# Fitting an antibody to the S1 domain of ribosomal protein bS1

The surface our antibody covers is mostly beta strand, with a glycine-rich turn, a hydrophobic patch and scattered charges. It belongs to the S1 motif domain of small ribosomal subunit protein bS1 from *Buchnera aphidicola* subsp. *Schizaphis graminum*.

The target: GIEIKGIVKNLTDYGAFVDLGGVDGLLHITDMAWKRVKHPSEIVNVGDEINVKILKFDKERTRVSLGLK

The starting Fv, heavy and light variable domains: VH: QVQLQESGPGLVKPSETLSLTCTVSGGSISTNFWSWIRQPPGKGLEWIGYIFYNGIPRYNPSLKSRVTISVDTAKNQFSLNLNSVTAADTAVYYCARLPRPYPDDPDPDDNEDVWGQGTPVTVSS VL: DIVMTQSPLSLPVTPGEPASMSCRSSQSVELAEDLNLLDWYLQKPGQSPQLLIYLNSFRASGVSDRFSGSGSGTNFTLKISRVEAEDVGVYYCMQYLKFMITFGPGTKVDIK

Here is the predicted structure of the unmutated complex.
Amino acid sequence: GIEIKGIVKNLTDYGAFVDLGGVDGLLHITDMAWKRVKHPSEIVNVGDEINVKILKFDKERTRVSLGLK
Amino acid sequence: QVQLQESGPGLVKPSETLSLTCTVSGGSISTNFWSWIRQPPGKGLEWIGYIFYNGIPRYNPSLKSRVTISVDTAKNQFSLNLNSVTAADTAVYYCARLPRPYPDDPDPDDNEDVWGQGTPVTVSS
Amino acid sequence: DIVMTQSPLSLPVTPGEPASMSCRSSQSVELAEDLNLLDWYLQKPGQSPQLLIYLNSFRASGVSDRFSGSGSGTNFTLKISRVEAEDVGVYYCMQYLKFMITFGPGTKVDIK
Repeated sequence: GIEIKGIVKNLTDYGAFVDLGGVDGLLHITDMAWKRVKHPSEIVNVGDEINVKILKFDKERTRVSLGLK
Repeated sequence: QVQLQESGPGLVKPSETLSLTCTVSGGSISTNFWSWIRQPPGKGLEWIGYIFYNGIPRYNPSLKSRVTISVDTAKNQFSLNLNSVTAADTAVYYCARLPRPYPDDPDPDDNEDVWGQGTPVTVSS
Repeated sequence: DIVMTQSPLSLPVTPGEPASMSCRSSQSVELAEDLNLLDWYLQKPGQSPQLLIYLNSFRASGVSDRFSGSGSGTNFTLKISRVEAEDVGVYYCMQYLKFMITFGPGTKVDIK
């Protein structure tokens, strides 16, 4: 769980894709706040610099999972 | 297919400013991040800096005091200014889009690097 | 600042035989378990650099399966299982941890 700064690249119904400086991660909507969030735009916007925590890296799928908490 | 082309003067006098432009074709500059990299004669690659599509740059600390990278979205271009040049700044200058792999990304270009062909710059009196 | 080193700096090779080269970083470039922010590039004579391996272990599109990356943390290896004449050039490792990019000095691969 390293904390790293990223830039919000794109929003979807299920989360935000965040650029980490050469690799992208997914900040899933359930990992954005301690309360229920209906859409990622309630918390972040495209172009925002945010601090995120790396939750895991799935090497087989090349998927980086992020959390905002 | 995204293509990058460097342009600018090949000869710059010491103490002056080196100015280069990279033209992006086949894609939009309003996505990704865009880099400048140089290579002195017979030497290795040195990263100068990059700029995010939202206009925020990052610079190599050894050059930061002399470097400005900017983006012109209307012209689909990004630029390098390097102030107060010396003979040590003689190099081939590349613009590049470095890869940002994410396999589920619907844009497959994020897994590919794109480089310009490089433009030689000589700093000489 | 992360310092990158590569060895050997010059690597004479024979076509058909395997080759191997290494890259070391002064600090770990492992951002999370198995996530190493380290790429390998090849610059063939007279050409711009081109990506071979990203995240230490994945081949770029169109790159032969003769190339593979391994290692973690501070120590990385690029291997060519069977060298071909077209593999001549300078191989650079590149790290990009903490939003800063550093290239290694390169390993120059030449036919013996």

Every structure and outcome here is a computed prediction, and nothing has been measured. Numbering runs sequentially along each chain. Antibody residues are marked heavy or light; all others are the target's. Each mutant is built on the running best and compared with it.

## Heavy tyrosine 102 to histidine

Heavy Tyr102, in CDR-H3, lies against Phe17, Asp24, Gly25 and Arg63. What happens to binding if we go with histidine?

It is predicted to improve, giving a new running best. Histidine keeps only Phe17 and Asp24, so perhaps a smaller polar ring suits this partly charged spot.

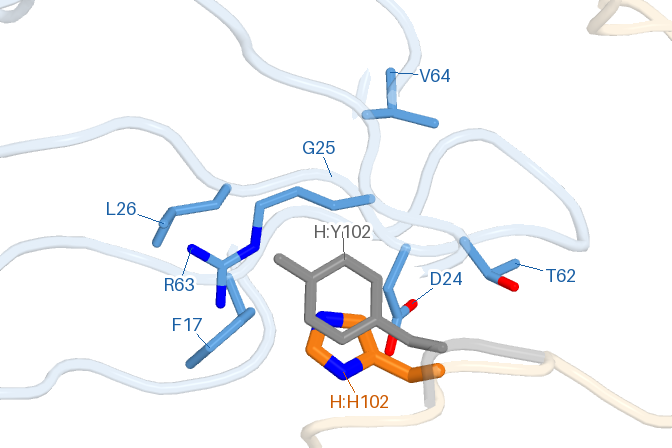
Heavy tyrosine 102 to histidine near Phe17, Asp24 and Arg63, with old side chains gray, new ones orange and target residues blue. The close-ups each come from a single predicted structure, whose polar contacts are dashed; the discussion ignores those that don't recur across predictions.

## Heavy proline 103 to tyrosine, light alanine 32 to leucine, light leucine 35 to phenylalanine

Heavy Pro103 rests on Thr62, light Ala32 grazes Ile54 and Phe57, and light Leu35 meets Phe57 and Val64. What happens to affinity when all three grow?

Predicted affinity falls sharply, and no reliable pose emerges. Crowding is plausible, but we cannot single out a mutation.

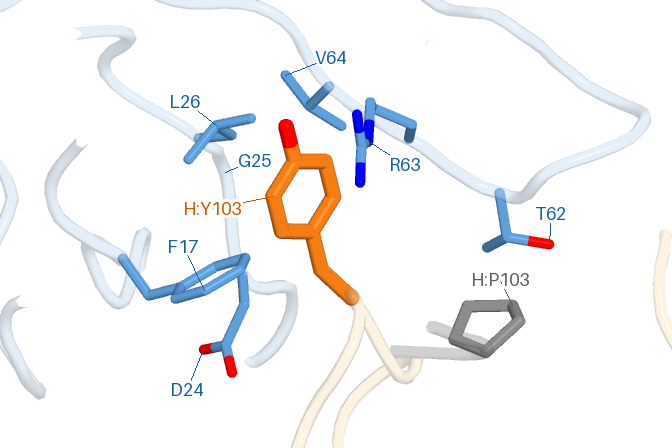
Heavy proline 103 to tyrosine, overlaid on the earlier pose near Phe17, Thr62 and Arg63.

## Light tyrosine 96 to glutamine, light phenylalanine 99 to valine

In CDR-L3, light Tyr96 touches Gly22, while light Phe99 spans Gly6, Ile7 and Asp19 through Gly21. Does this pair raise, lower or preserve binding?

It lowers predicted binding. Glutamine hydrogen-bonds to the Gly22 backbone, but valine hardly reaches Leu20 and Gly21. The lost ring coverage probably outweighs the new bond.

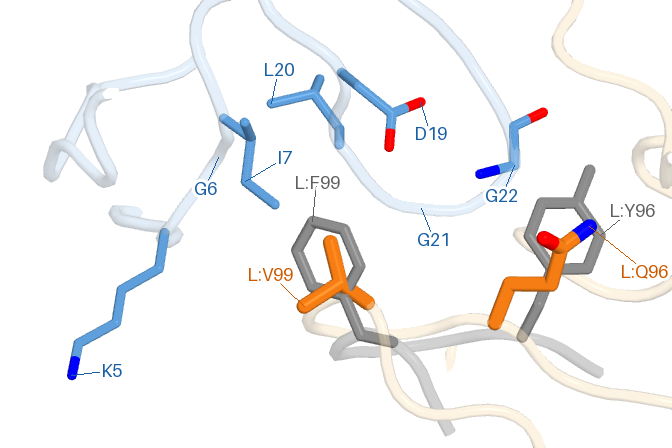
Light phenylalanine 99 to valine and light tyrosine 96 to glutamine beside Ile7, Gly21 and Gly22.

## Heavy aspartate 104 to glycine, light leucine 35 to phenylalanine, light leucine 55 to arginine

Heavy Asp104 forms salt bridges with Arg61 and Arg63, light Leu35 contacts Phe57 and Val64, and light Leu55 skims Val23 and Thr62. What's the binding outcome?

A large predicted reduction, without a trustworthy pose. Removed salt bridges, added bulk or a charge beside Val23 could each contribute.

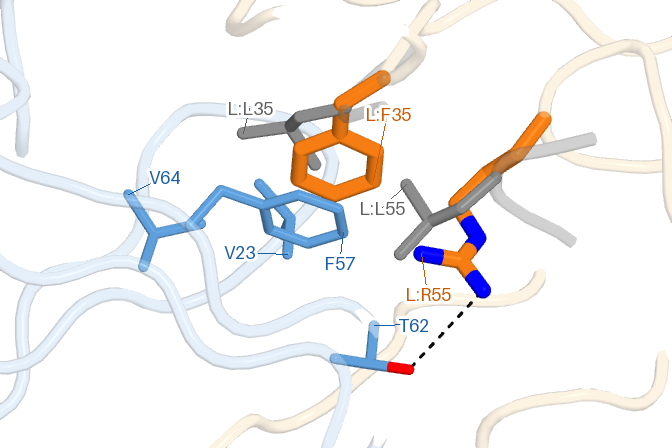
Light leucine 35 to phenylalanine and light leucine 55 to arginine near Val23, Phe57 and Val64.

## Heavy proline 101 to tyrosine, light phenylalanine 99 to glycine

Heavy Pro101 brushes Gly22 through Asp24, and light Phe99 covers Ile7 and the Gly21 turn. What if we go with tyrosine and glycine?

Modelled binding gets weaker. Tyrosine adds little contact and glycine only grazes Gly21, again suggesting that the light-chain ring matters.

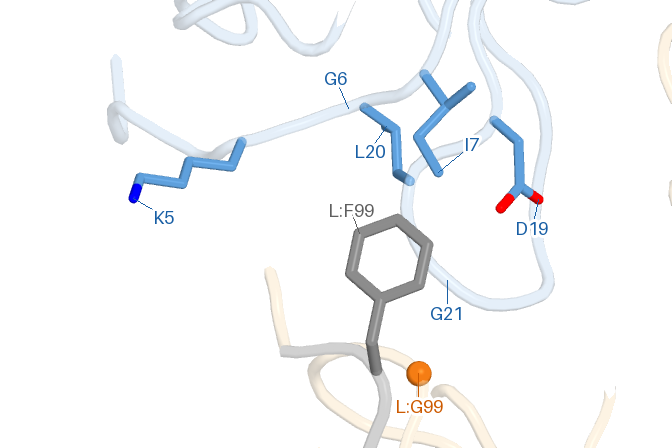
Light phenylalanine 99 to glycine opposite Ile7, Leu20 and Gly21.

## Heavy phenylalanine 33 to tryptophan, heavy proline 101 to leucine

Heavy Phe33 just reaches Asp19, and heavy Pro101 sits loosely by Gly22 through Asp24. What happens to affinity when these mutations are introduced?

Computed affinity rises, and both carry forward. Tryptophan hydrogen-bonds to Asp19. Leucine contacts Val23 and Thr62, and its backbone hydrogen-bonds to those of Gly22 and Asp24. Each supplies an NH donor its predecessor lacked, so either may help.

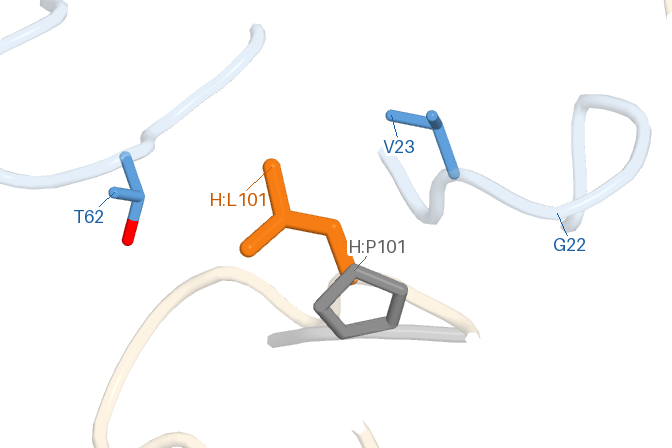
Heavy proline 101 to leucine beside Gly22, Val23 and Thr62.

## Heavy proline 103 to tyrosine

Heavy Pro103 now touches Phe17, Asp24 and Arg63. Does tyrosine alone raise, lower or preserve binding?

It preserves predicted binding, and we keep proline. The ring also reaches Gly25, Leu26 and Val64, but heavy Asp104 loses its Arg63 salt bridge, possibly cancelling the gain.

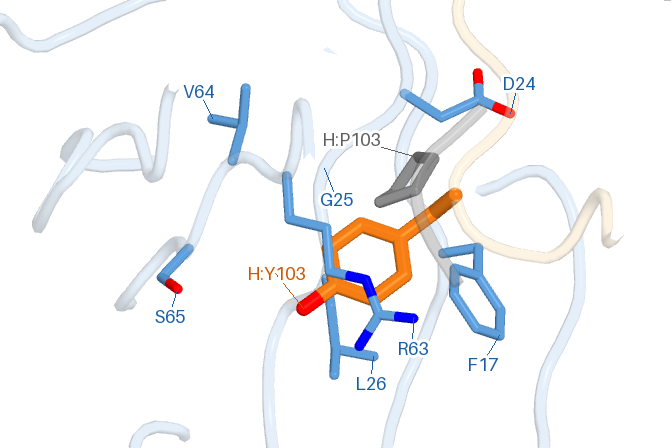
Heavy proline 103 to tyrosine near Phe17, Leu26 and Arg63.

## Heavy histidine 102 to serine, light leucine 31 to isoleucine

Heavy His102 touches Phe17 and hydrogen-bonds to Asp24; light Leu31 lies on Ile4 and Ile54. What's the outcome for binding?

A predicted improvement, and our new running best. Serine hydrogen-bonds to both Lys9 and Asp24, while isoleucine keeps leucine's partners. A compact hydroxyl may suit those charges, though the pairing leaves the credit uncertain.

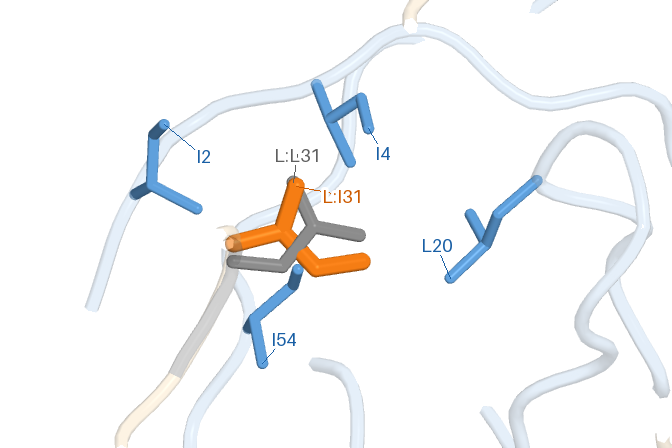
Light leucine 31 to isoleucine beside Ile4 and Ile54.

## Light glutamate 30 to threonine, light alanine 32 to glycine

In CDR-L1, light Glu30 grazes Ile2, and light Ala32 grazes Ile54 and Phe57. What happens to binding if both shrink?

It is predicted to get much weaker. Threonine makes no lasting contact and glycine only brushes Ile2. Such small contact changes hardly explain the drop; glycine may loosen the loop.

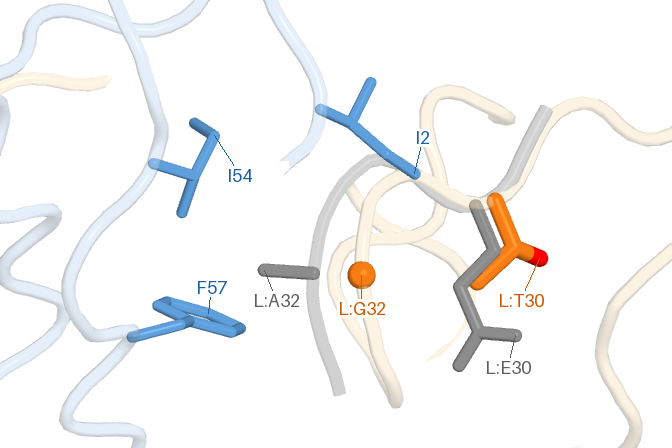
Light alanine 32 to glycine and light glutamate 30 to threonine near Ile2, Ile54 and Phe57.

## Heavy threonine 31 to arginine

Heavy Thr31, in CDR-H1, has no stable target contact. What happens to affinity when arginine is introduced?

Predicted affinity holds steady, and threonine stays. Arginine finds no partner either.

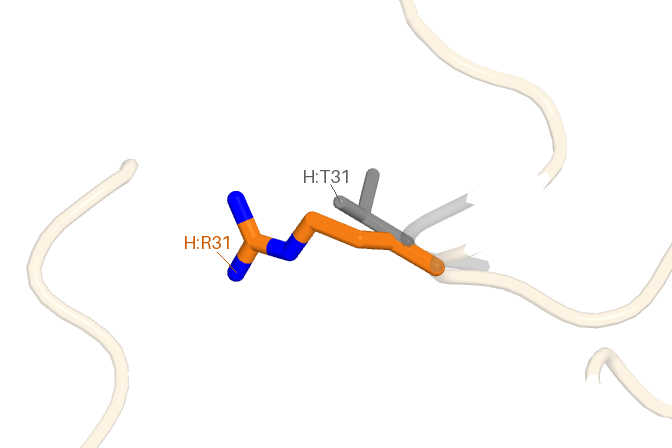
Heavy threonine 31 to arginine, with no target residue near enough to draw.

## Heavy aspartate 104 to proline, light glutamate 30 to phenylalanine

Heavy Asp104 now pairs with Lys9, touches Phe17 and sits near the like-charged Asp24. Light Glu30 skims Ile2. Does this mutant raise, lower or preserve binding?

It lowers computed binding. Proline keeps only Phe17, and phenylalanine settles on Ile2 while light Ile31 loses Ile4. The missing salt bridge or that lost packing could be responsible.

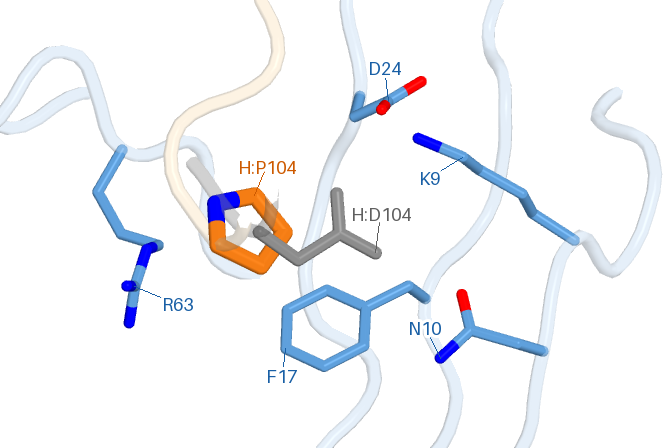
Heavy aspartate 104 to proline near Lys9, Phe17 and Asp24.

## Light serine 57 to methionine, light tyrosine 96 to aspartate

Light Ser57 hydrogen-bonds to Lys59, and light Tyr96 rests on Gly22. What's the binding outcome here?

A predicted reduction. Methionine gives up the hydrogen bond, and aspartate touches Gly21 instead of Gly22. A carboxylate may be poorly compensated against this uncharged turn.

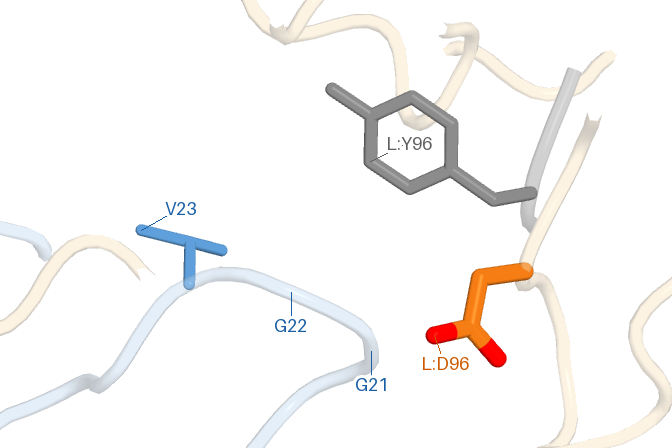
Light tyrosine 96 to aspartate beside Gly21, Gly22 and Val23.

## Heavy serine 102 to arginine, light leucine 35 to tyrosine

Heavy Ser102 bonds to Lys9 and Asp24, while light Leu35 contacts Phe57 and Val64. What if we go with these larger residues?

Modelled binding gets far weaker, and the pose becomes uncertain. Either could crowd its site, and arginine might repel Lys9.

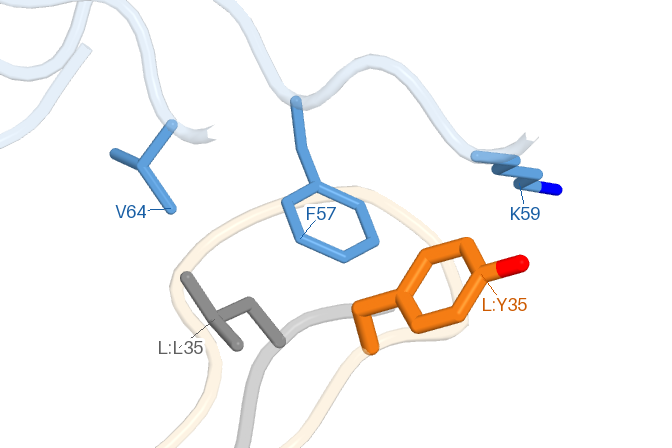
Light leucine 35 to tyrosine near Phe57, Lys59 and Val64.

## Light leucine 35 to phenylalanine

Light Leu35 still sits against Phe57 and Val64. What happens to affinity when phenylalanine is introduced alone?

Predicted affinity falls, even though the ring adds Val23 and Ile54 to its contacts. Shape seems to matter more here than hydrophobic area.

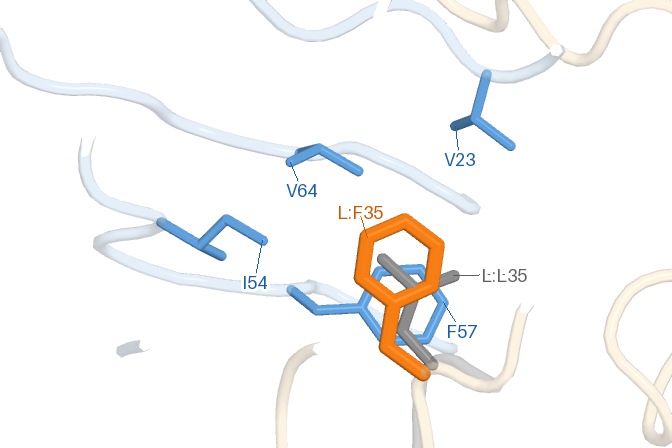
Light leucine 35 to phenylalanine among Val23, Ile54, Phe57 and Val64.

## Heavy tyrosine 53 to phenylalanine, light phenylalanine 58 to tyrosine

Heavy Tyr53 brushes Lys9, and light Phe58 lies on Lys59 and Thr62. Does trading these hydroxyls raise, lower or preserve binding?

It preserves predicted binding, so the running best stands. Phenylalanine leans on Lys9 and tyrosine hydrogen-bonds to the Lys59 backbone, perhaps merely replacing a bond to water.

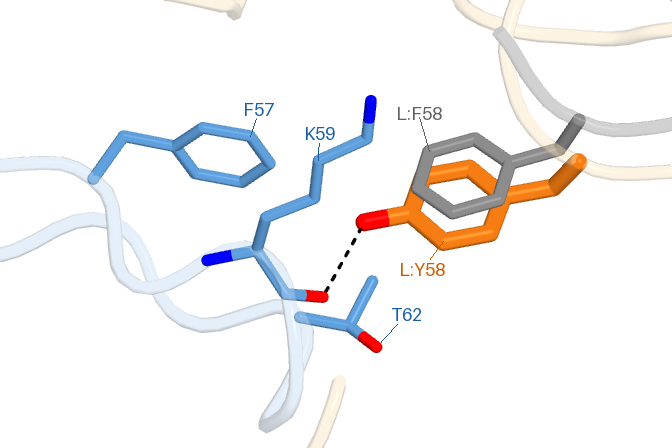
Light phenylalanine 58 to tyrosine near Phe57, Lys59 and Thr62.

## Heavy tyrosine 53 to leucine, heavy proline 103 to aspartate, light tyrosine 96 to histidine

Heavy Tyr53 grazes Lys9, heavy Pro103 touches Asp24 and Arg63, and light Tyr96 meets Gly22. What's the binding outcome of this trio?

A predicted improvement, and all three are kept. Leucine lies against Lys9, aspartate contacts Phe17 and forms a salt bridge with Arg63, and histidine hydrogen-bonds to the Gly21 backbone. The charge pairing is an appealing explanation, but it is not isolated.

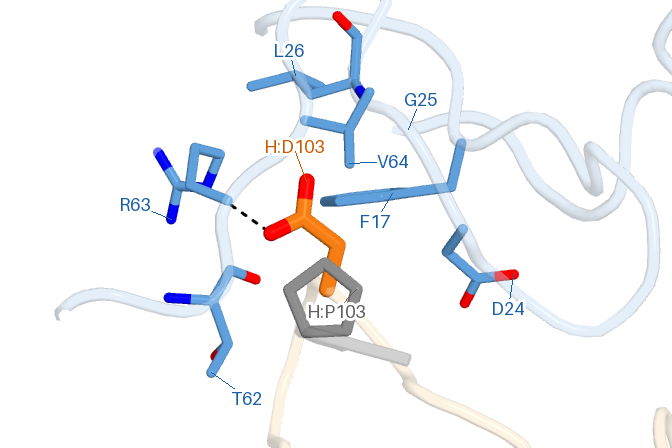
Heavy proline 103 to aspartate near Phe17, Asp24 and Arg63.

## Light leucine 35 to valine, light phenylalanine 99 to leucine

Light Leu35 now contacts Val23 and Phe57; light Phe99 covers Lys5 through Ile7 and Asp19 through Gly21. What happens to binding if we trim both?

It is expected to get much weaker. Valine loses Val23, and leucine loses Asp19 through Gly21. Both are probably too small for their sites.

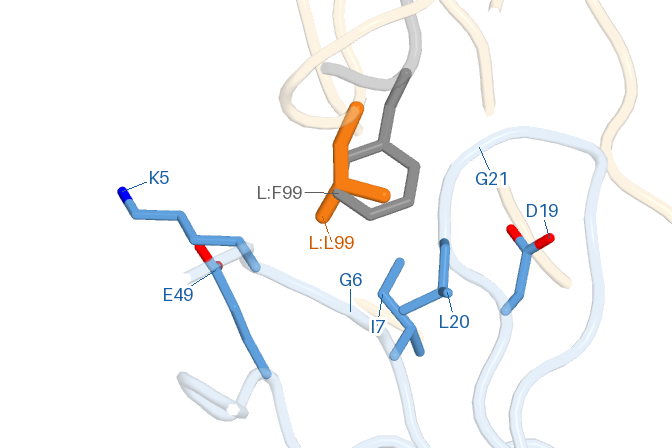
Light phenylalanine 99 to leucine near Lys5, Ile7 and Leu20.

## Light isoleucine 31 to threonine, light leucine 35 to isoleucine

Light Ile31 touches Ile4 and Ile54, and light Leu35 bridges Val23 and Phe57. What happens to affinity with these mutations?

Predicted affinity falls steeply. Threonine loses Ile54 and isoleucine loses Val23. A polar group on the hydrophobic patch, or branching nearer the backbone at light 35, may spoil the fit.

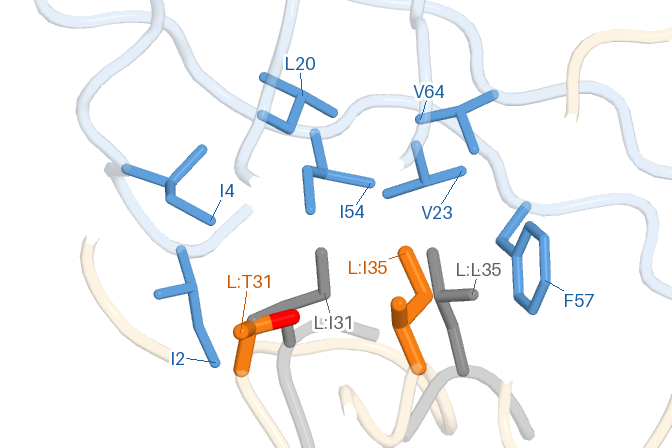
Light isoleucine 31 to threonine and light leucine 35 to isoleucine near Ile4, Val23, Ile54 and Phe57.

## What this target wants

The best design carries heavy Trp33, Leu53, Leu101, Ser102 and Asp103, with light Ile31 and His96. It is predicted to bind far better than the start, with a confidently modelled interface.

Its sequence: VH: QVQLQESGPGLVKPSETLSLTCTVSGGSISTNWWSWIRQPPGKGLEWIGYIFLNGIPRYNPSLKSRVTISVDTAKNQFSLNLNSVTAADTAVYYCARLPRLSDDDPDPDDNEDVWGQGTPVTVSS VL: DIVMTQSPLSLPVTPGEPASMSCRSSQSVEIAEDLNLLDWYLQKPGQSPQLLIYLNSFRASGVSDRFSGSGSGTNFTLKISRVEAEDVGVYYCMQHLKFMITFGPGTKVDIK

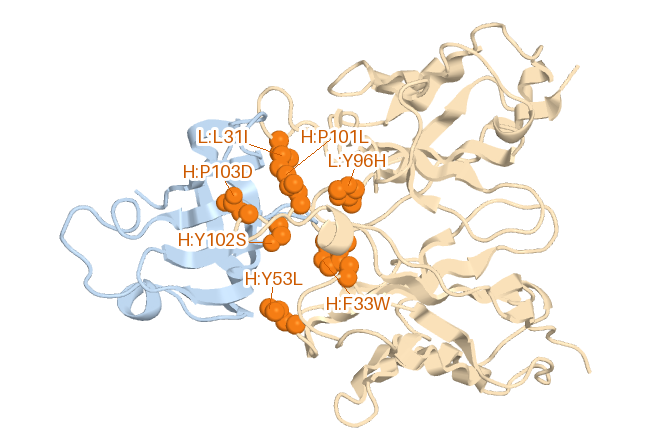
The final complex, target pale blue and antibody pale orange, with side chains changed from the start as orange spheres.

On the hydrophobic side, the predictions favor aliphatic light Ile31 against Ile4 and Ile54, and leucine specifically at light 35, between Val23 and Phe57. They favor a broad ring at light 99, across Ile7 and the Gly21 turn.

On the polar side, they favor hydrogen-bond partners: heavy Trp33 for Asp19, the heavy Leu101 backbone for Gly22 and Asp24, a small heavy Ser102 for Asp24, light His96 for Gly21 and light Ser57 for Lys59. Heavy Asp103 complements Arg63. The unmutated heavy Arg58 pairs with Glu49, and heavy Arg100 with Asp19 and Asp24.

The predictions argue against replacing light Leu35 or shrinking light Phe99. Mutants that changed light Ala32 or heavy Asp104 also fared poorly. Most mutations came in groups, so these individual preferences remain inferences, but extra contact alone does not reliably improve predicted binding.